The starting design was a 63-residue minibinder that laid two helices against a helix-turn-helix transcriptional regulator, or possibly one domain of it.

Target sequence: MLTDTISEPESVSADEVFAEYEAALLAVIDAEGVDAVADATGLSPERVADIESGDGDPVTVSEAADLLALTDDWPDAETVRLELQDHVMLQMSSAVVDVDALADGIDAALDPKEVQQKIEGRQPMTLREYAEIHHYLAVENPW

Starting binder: MSKKTLKFMIEKFIKRSEHVAEVFGALAKQPKSEEEKEKLRAALQMALNLLEARLKDIREGLQ

Co-folded model of the target and the binder:
């Protein structure tokens, strides 16, 4: 699982959490190749190359799920997307953190309504936003 | 639903159910204000609602 790529997310920075997520995606692209990834995900080869190089628009959680679903460790992309959403909601539950606290605690310039919509999958969430949320919740989670 | 996906969802449901029980069992032992008790109740309800939804998805995947 993407959230399992880091053993102690509370002990690193949010930037380091994002870097680990990005490395997991790059490993998929390196293993499969840009053209094969594009064919399997429906992303353009140019977009896959932009994700690999860090150029272009910020990579989204939905795009990350498409890439992760190409590996044997993961189910289909829809189930990966659901799992990533569920992880955040359960971490909020475990840390006893609501969307107001989360919006105040992350460095993403989002109001609580935007945070809620992104967590619920009603607005696109970038992978960097997800890393900020994961890091904050790991710091707040006593478990 | 594929067998791979069904297995994944069942394994996650079990692992997360165990985690929820551990977390909220431990939190319930701590002294709490009435405000903290209400926040804990709301957090537990959110976790239970999510587990219920995933269980429903698993059951439908058996059809």
């Amino acid at each position: 699982m993407l959230t399992d790529t880091i053993s102690e997310p509370e002990s690193v920075s949010a930037d380091e959490v994002f870097a680990e997520y990005e490395a997991a995606l790059l490993a998929v692209i390196d293993a499969e190749g840009v053209d094969a990834v594009a064919d399997a995900t429906g992303l353009s080869p140019e977009r896959v190359a932009d994700i690999e190089s860090g150029d272009g628009d910020p990579v989204t959680v939905s795009e990350a799920a498409d890439l992760l679903a190409l590996t044997d460790d993961w189910p289909d992309a829809e189930t990966v997307r659901l799992e990533l959403q569920d992880h955040v909601m359960l971490q909020m539950s475990s840390a006893v953190v609501d969307v107001d606290a989360l919006a105040d605690g992350i460095d993403a310039a989002l109001d609580p309504k935007e945070v809620q919509q992104k967590i619920e999958g009603r607005q696109p969430m970038t992978l960097r936003e997800y890393a900020e949320i994961h890091h904050y919740l790991a710091v707040e989670n006593p478990w | 639903m594929s067998k791979k996906t069904l297995k994944f969802m069942i394994e996650k449901f079990i692992k997360r159910s165990e985690h929820v029980a551990e977390v909220f069992g431990a939190l319930a032992k701590q002294p709490k204000s009435e405000e903290e008790k209400e926040k804990l109740r709301a957090a537990l309800q959110m976790a239970l609602n999510l587990l219920e939804a995933r269980l429903k998805d698993i059951r439908e995947g058996l059809q």

Every structure and outcome here was computed, with each ranking resting on a predicted interface and none on an experiment.

Binder helix 1 ran across varied surfaces. Near its start, Lys4 hydrogen-bonded to the backbone of the target's loop residues Asp72 and Trp74, while Phe8 lay against target Pro75 and Thr79. In the middle it met an acidic patch, where Lys12 paired with target Glu83, and Arg16 with both Glu83 and Asp86. Farther along, His19 hydrogen-bonded to target Ser94, and the binder's Val23, Ala26 and Leu27 gathered around target Trp143.

On binder helix 2, Ala43, Met46 and Leu50 covered a more nonpolar stretch of the target that included Met89, Leu90, Met92, Ser93 and Val96. Binder Arg54 formed a salt bridge with target Asp86. Each trial made replacements in the best binder so far, the incumbent, and was judged against it.

Trial 1 made the replacement F24L in helix 1, and predicted affinity fell. Phe24 had only grazed target Ser93, and leucine kept no steady contact with the target. The distant salt bridge between binder Lys12 and target Glu83 also disappeared. The aromatic ring may have helped to seat the helices, although its own small contact explained little.

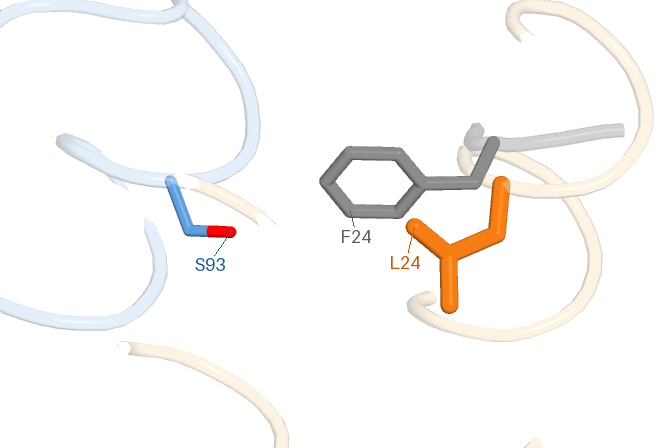
F24L beside target Ser93, with the old side chain in gray, the new one in orange and the target in blue. The close-ups each come from a single predicted structure, whose polar contacts are dashed; the text follows the consensus of the predictions, so the two can differ.

Trial 2 combined R16Y in helix 1 with A47I and D57V in helix 2, and ranked far worse. Arg16 had bridged target Glu83 and Asp86, whereas Ala47 had only brushed target Leu90 and Ser93, and Asp57 target Leu82. The variant could not be placed reliably. Losing a positive charge at the acidic patch was a plausible cause, but the three replacements were not tested apart.

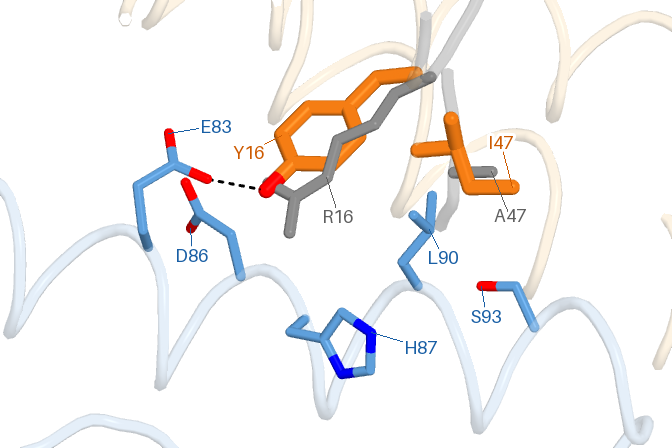
R16Y and A47I with target Glu83, Asp86, His87, Leu90 and Ser93.

In trial 3, M46P in helix 2 left predicted binding about the same, and was not kept. Methionine had rested against target Met89, Met92 and Ser93, while proline made no lasting contact. Binder Ala43 also lost its packing against target Ser93, and binder Lys12 gained a salt bridge to target Asp4. Proline usually disturbs a helix, so the tolerance was surprising; the new charge pair may have offset the losses.

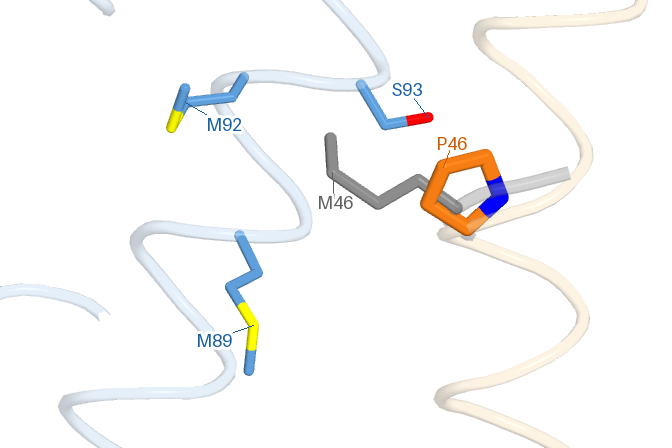
M46P opposite target Met89, Met92 and Ser93.

With K4I in trial 4, predicted binding was far weaker. Lys4, near the start of helix 1, had touched target Pro75 and hydrogen-bonded to the backbone of Asp72 and Trp74. An isoleucine side chain cannot donate hydrogen bonds, and no dependable binding arrangement emerged. This suggested that lysine helped to anchor that end of the starting design.

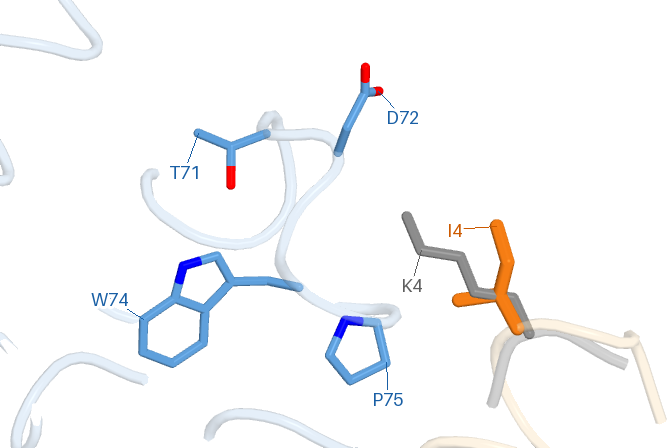
K4I laid onto the earlier design's pose, near target Thr71, Asp72, Trp74 and Pro75.

Trial 5 tested F24M, which was expected to reduce affinity. The light touch of Phe24 on target Ser93 gave way to a complex too uncertain to interpret. Both leucine and methionine had now fallen short here, suggesting that hydrophobicity alone did not substitute for the size or shape of the ring.

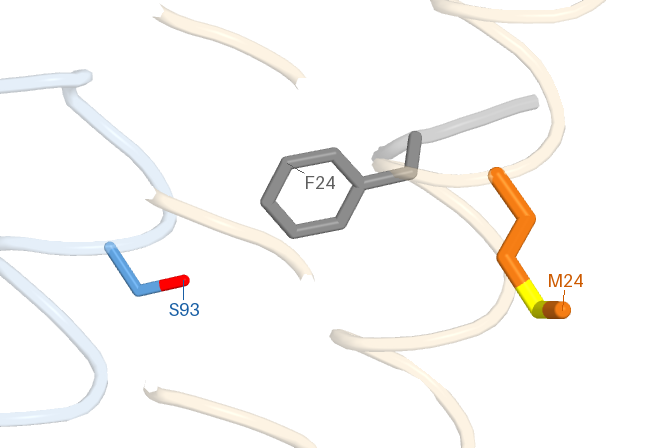
F24M superimposed on the earlier design's pose, next to target Ser93.

R16L, in trial 6, ranked worse. Arginine had formed salt bridges with target Glu83 and Asp86 and lain against Asp86 and Leu90; leucine merely skimmed Leu90. Other contacts rearranged: binder Met9, Lys12 and His19 gained interactions, while Phe8 lost target Pro75 and Val23 lost target Ser94 and Trp143. This single replacement supported the idea that the acidic patch favored a positive partner at position 16.

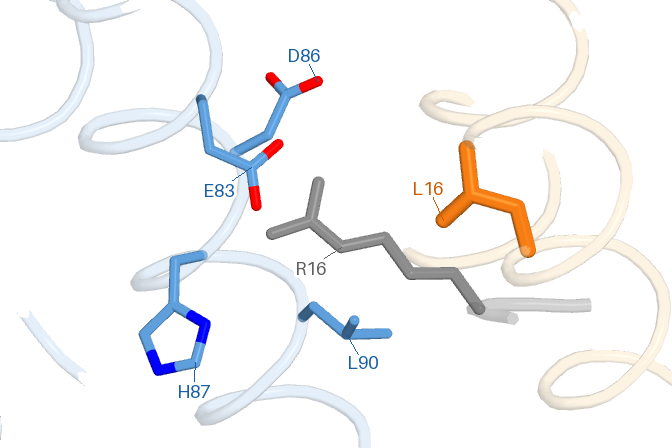
R16L facing target Glu83, Asp86, His87 and Leu90.

Trial 7 brought together K4W, A43N and R54M, and was predicted to weaken binding. Trp4 did not keep lysine's hold on the target loop, and Met54 gave up arginine's contacts with target Leu82 and Asp86. Where Ala43 had met target Ser93 and Val96, asparagine hydrogen-bonded to the backbone of target Met92 and Val97. The binder shifted, and its Lys15 took over from Arg16 in pairing with target Glu83. The new polar contacts apparently did not repay the losses, though no single replacement could be blamed.

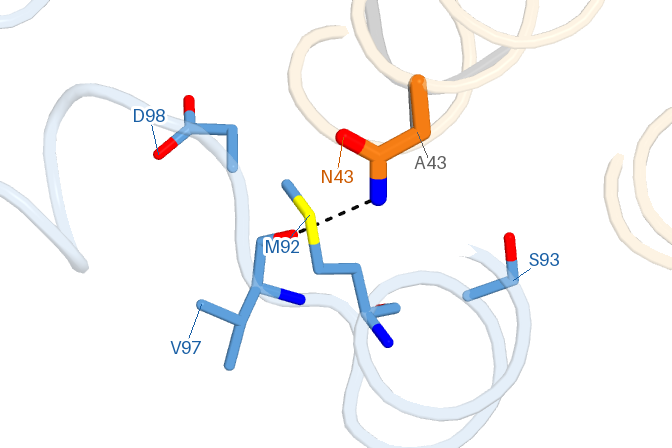
A43N with target Met92, Ser93, Val97 and Asp98, the old binder laid onto the new pose.

Predicted affinity fell sharply in trial 8, which made K12I, V20L and F24R in helix 1. 

Lys12 had formed a salt bridge with target Glu83, while Val20 and Phe24 had made only glancing contact with target Leu90 and Ser93, respectively. The variant had no trustworthy placement. Removing the charge pair or putting a charge in place of the aromatic ring could each have contributed.

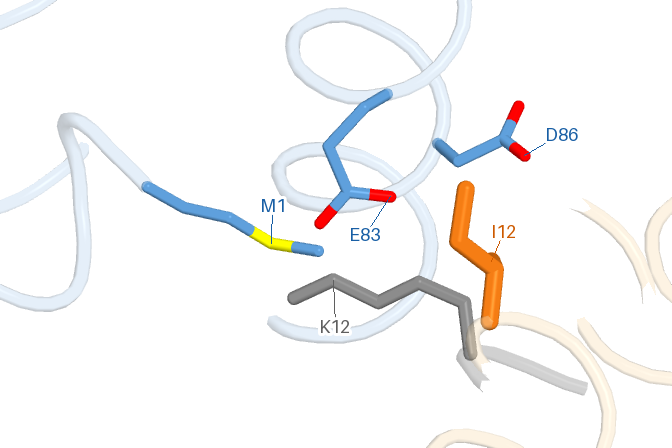
K12I with target Met1, Glu83 and Asp86.

Trial 9 introduced L27K near the end of helix 1, and predicted affinity rose. Leucine had leaned on target Trp143, whereas lysine hydrogen-bonded to the backbone of target Ser94. Backbone carbonyls near a helix end often have room for another donor, which may explain why an amine suited this site. Binder Ala26 lost its packing with target Trp143, as did Leu50 with target Leu90, yet the variant became the incumbent.

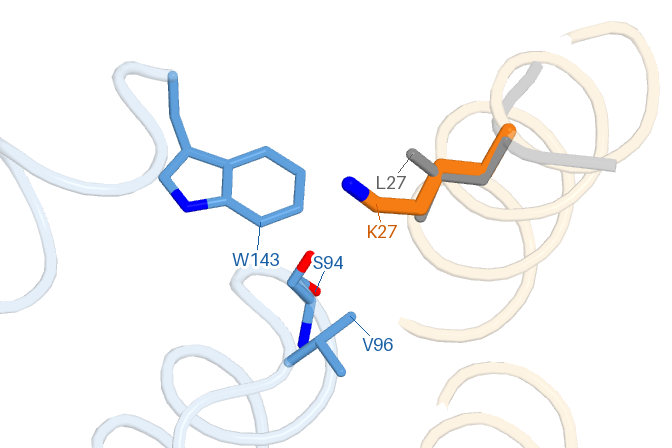
L27K among target Ser94, Val96 and Trp143.

V23F, a helical turn away, ranked far worse in trial 10. Phenylalanine touched target Ser94 and Trp143 just as valine had, but the hydrogen bond from binder Lys27 vanished. So did the packing of binder His19 against target Leu90 and of binder Ala43 against target Val96. The larger ring probably kept its own contacts while pushing other residues away from theirs.

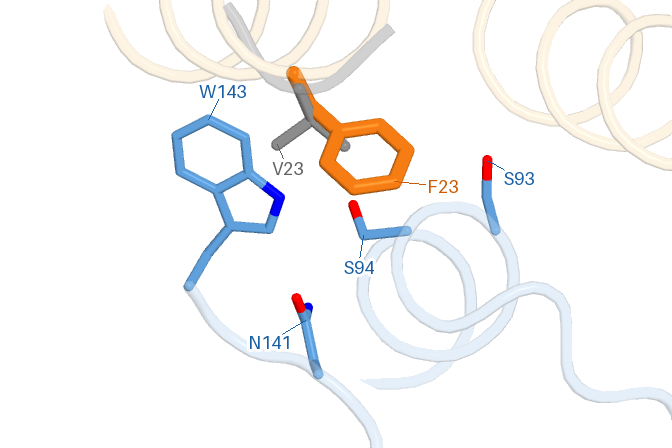
V23F with target Ser93, Ser94, Asn141 and Trp143.

Trial 11 made T5V, P31D and L40F, and predicted binding was weaker. In helix 1, valine preserved threonine's contact with target Pro75 but lacked the hydroxyl that had bonded to Asp76. Binder loop position 31 had no stable target contact before or after, and position 40 in helix 2 lost a marginal one with target Val96. The missing hydrogen bond was the most visible explanation, although it was not isolated.

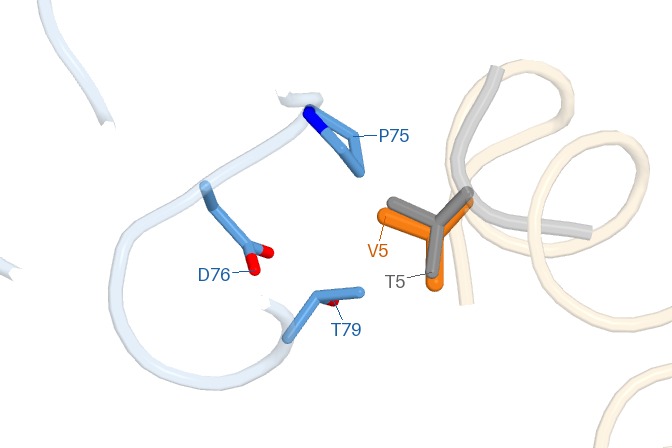
T5V beside target Pro75, Asp76 and Thr79.

In trial 12, R16K was predicted to strengthen binding. Lysine retained the salt bridges to target Glu83 and Asp86 and the packing against Asp86 and Leu90, giving up only arginine's hydrogen bond to the Glu83 backbone. Binder Leu50 gained contact with target Met89. The slimmer cation may have let the helices settle better while still satisfying the acids. R16K joined L27K in the incumbent.

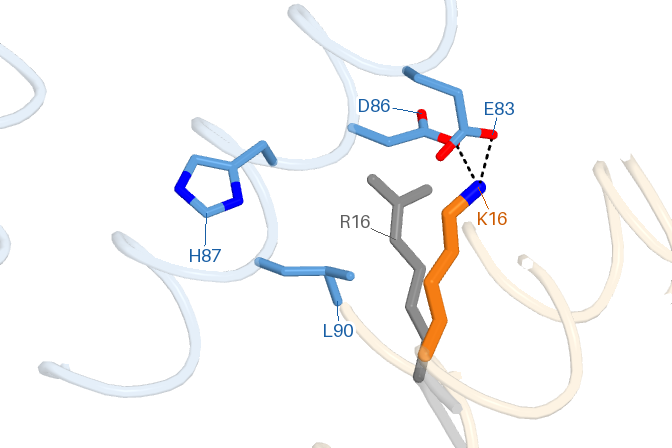
R16K opposite target Glu83, Asp86, His87 and Leu90.

Trial 13 tried K27T, and predicted affinity fell. Threonine lay against target Trp143, as the original leucine had, and the hydrogen bond to the target's Ser94 backbone was gone. Comparing all three residues suggested that this position benefited from a donor with lysine's reach, and perhaps its charge, more than from contact with the tryptophan.

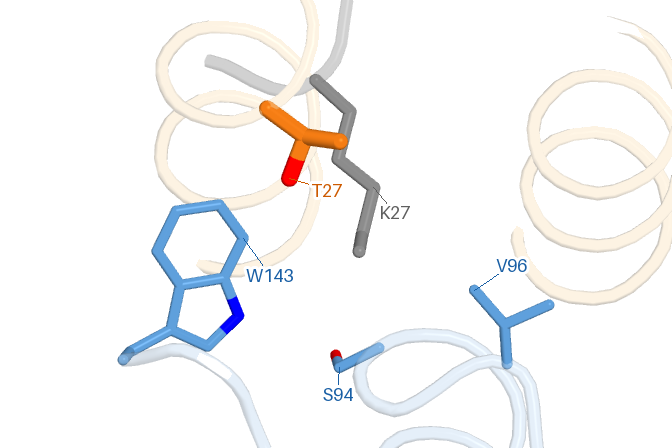
K27T near target Ser94, Val96 and Trp143.

T5Q ranked about level with the incumbent in trial 14, so threonine stayed. Both residues touched target Pro75, but the longer glutamine hydrogen-bonded to target Thr79 in place of Asp76. Position 5 seemed able to exchange one polar partner for another at little cost.

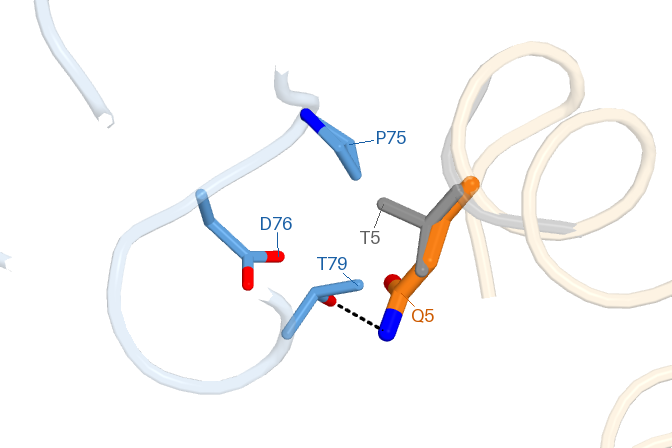
T5Q with target Pro75, Asp76 and Thr79.

With V23E in trial 15, predicted affinity was essentially unchanged. Glutamate kept valine's contact with target Ser94, and both it and binder Lys27 gained hydrogen bonds to target Asn141. The cost of drawing a carboxylate partly out of water may have cancelled that gain. The replacement was not carried forward, but this flexible side chain was tolerated where the bulky phenylalanine had not been.

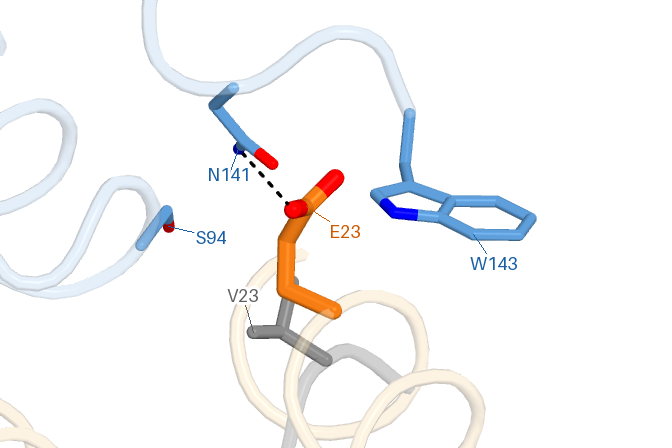
V23E beside target Ser94, Asn141 and Trp143.

Trial 16 tested K12R, which made no appreciable difference to the ranking. In the incumbent, Lys12 rested against target Glu83 without a salt bridge. Arginine kept the packing and formed the bridge, and binder Met46 gained contact with target Ser93. Surface salt bridges compete with water and often add little, which may have applied here. Lysine was retained.

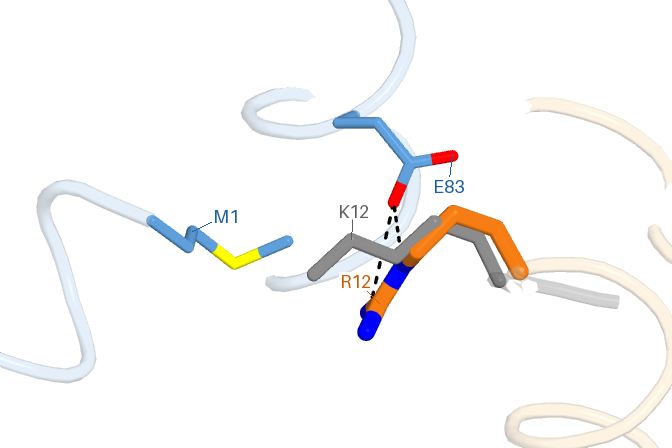
K12R near target Met1 and Glu83.

Trial 17 combined M9R, R41K and E60K, and ranked better. In helix 1, Met9 had scarcely reached target Leu82; arginine formed a salt bridge with target Asp76, and both hydrogen-bonded to and lay against Thr79. Positions 41 and 60 in helix 2 had no persistent target contact in either form. Binder Met46 gained packing with target Met89 and Met92, while Arg54 lost target Leu82. Arg9 offered the most direct explanation, but E60K also made the binder more positive toward an acidic target, and the credit could not be divided. All three were kept.

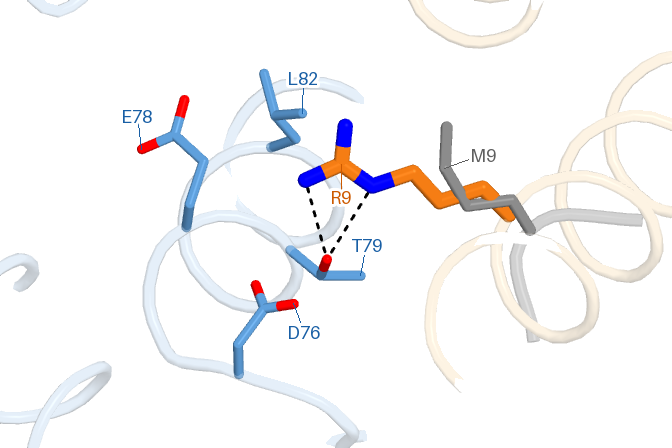
M9R with target Asp76, Glu78, Thr79 and Leu82.

The best design overall therefore carried M9R, R16K, L27K, R41K and E60K. It ranked far better than the start, and its interface was predicted with confidence.

Final binder: MSKKTLKFRIEKFIKKSEHVAEVFGAKAKQPKSEEEKEKLKAALQMALNLLEARLKDIRKGLQ

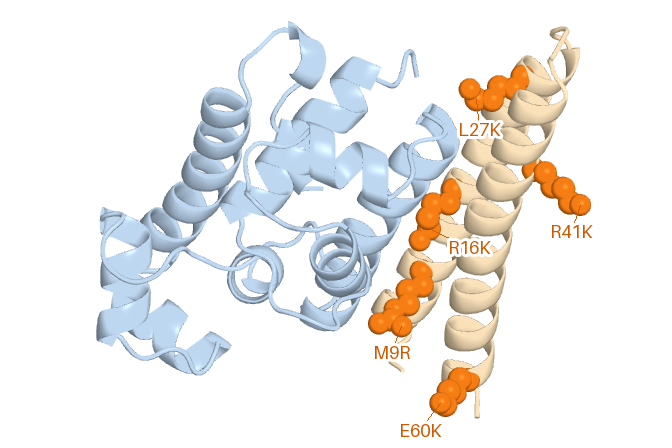
The final complex, with the target in pale blue, the binder in pale orange and the side chains that differ from the start as orange spheres.

Against this target, the predictions favored positive side chains and hydrogen-bond donors at particular points along binder helix 1. Position 16 did best with a cation facing target Glu83 and Asp86, lysine ahead of arginine, and position 27 with a lysine reaching the target's Ser94 backbone. Around the target's Pro75 and Asp76, the favored arrangement was Lys4, a polar residue at position 5 and Arg9, although arginine was tested only alongside other replacements. Position 12 accepted lysine or arginine.

The favored packing came from binder Phe8, Val23, Phe24, Ala43 and Leu50, of which Phe8 and Leu50 were never varied; Met46 also contributed contacts but proved replaceable. The predictions disfavored hydrophobic replacements at positions 4 and 16, a bulky ring at 23, an aliphatic substitute for the ring at 24, and a short side chain at 27. An added hydrogen bond or salt bridge did not by itself ensure higher predicted affinity.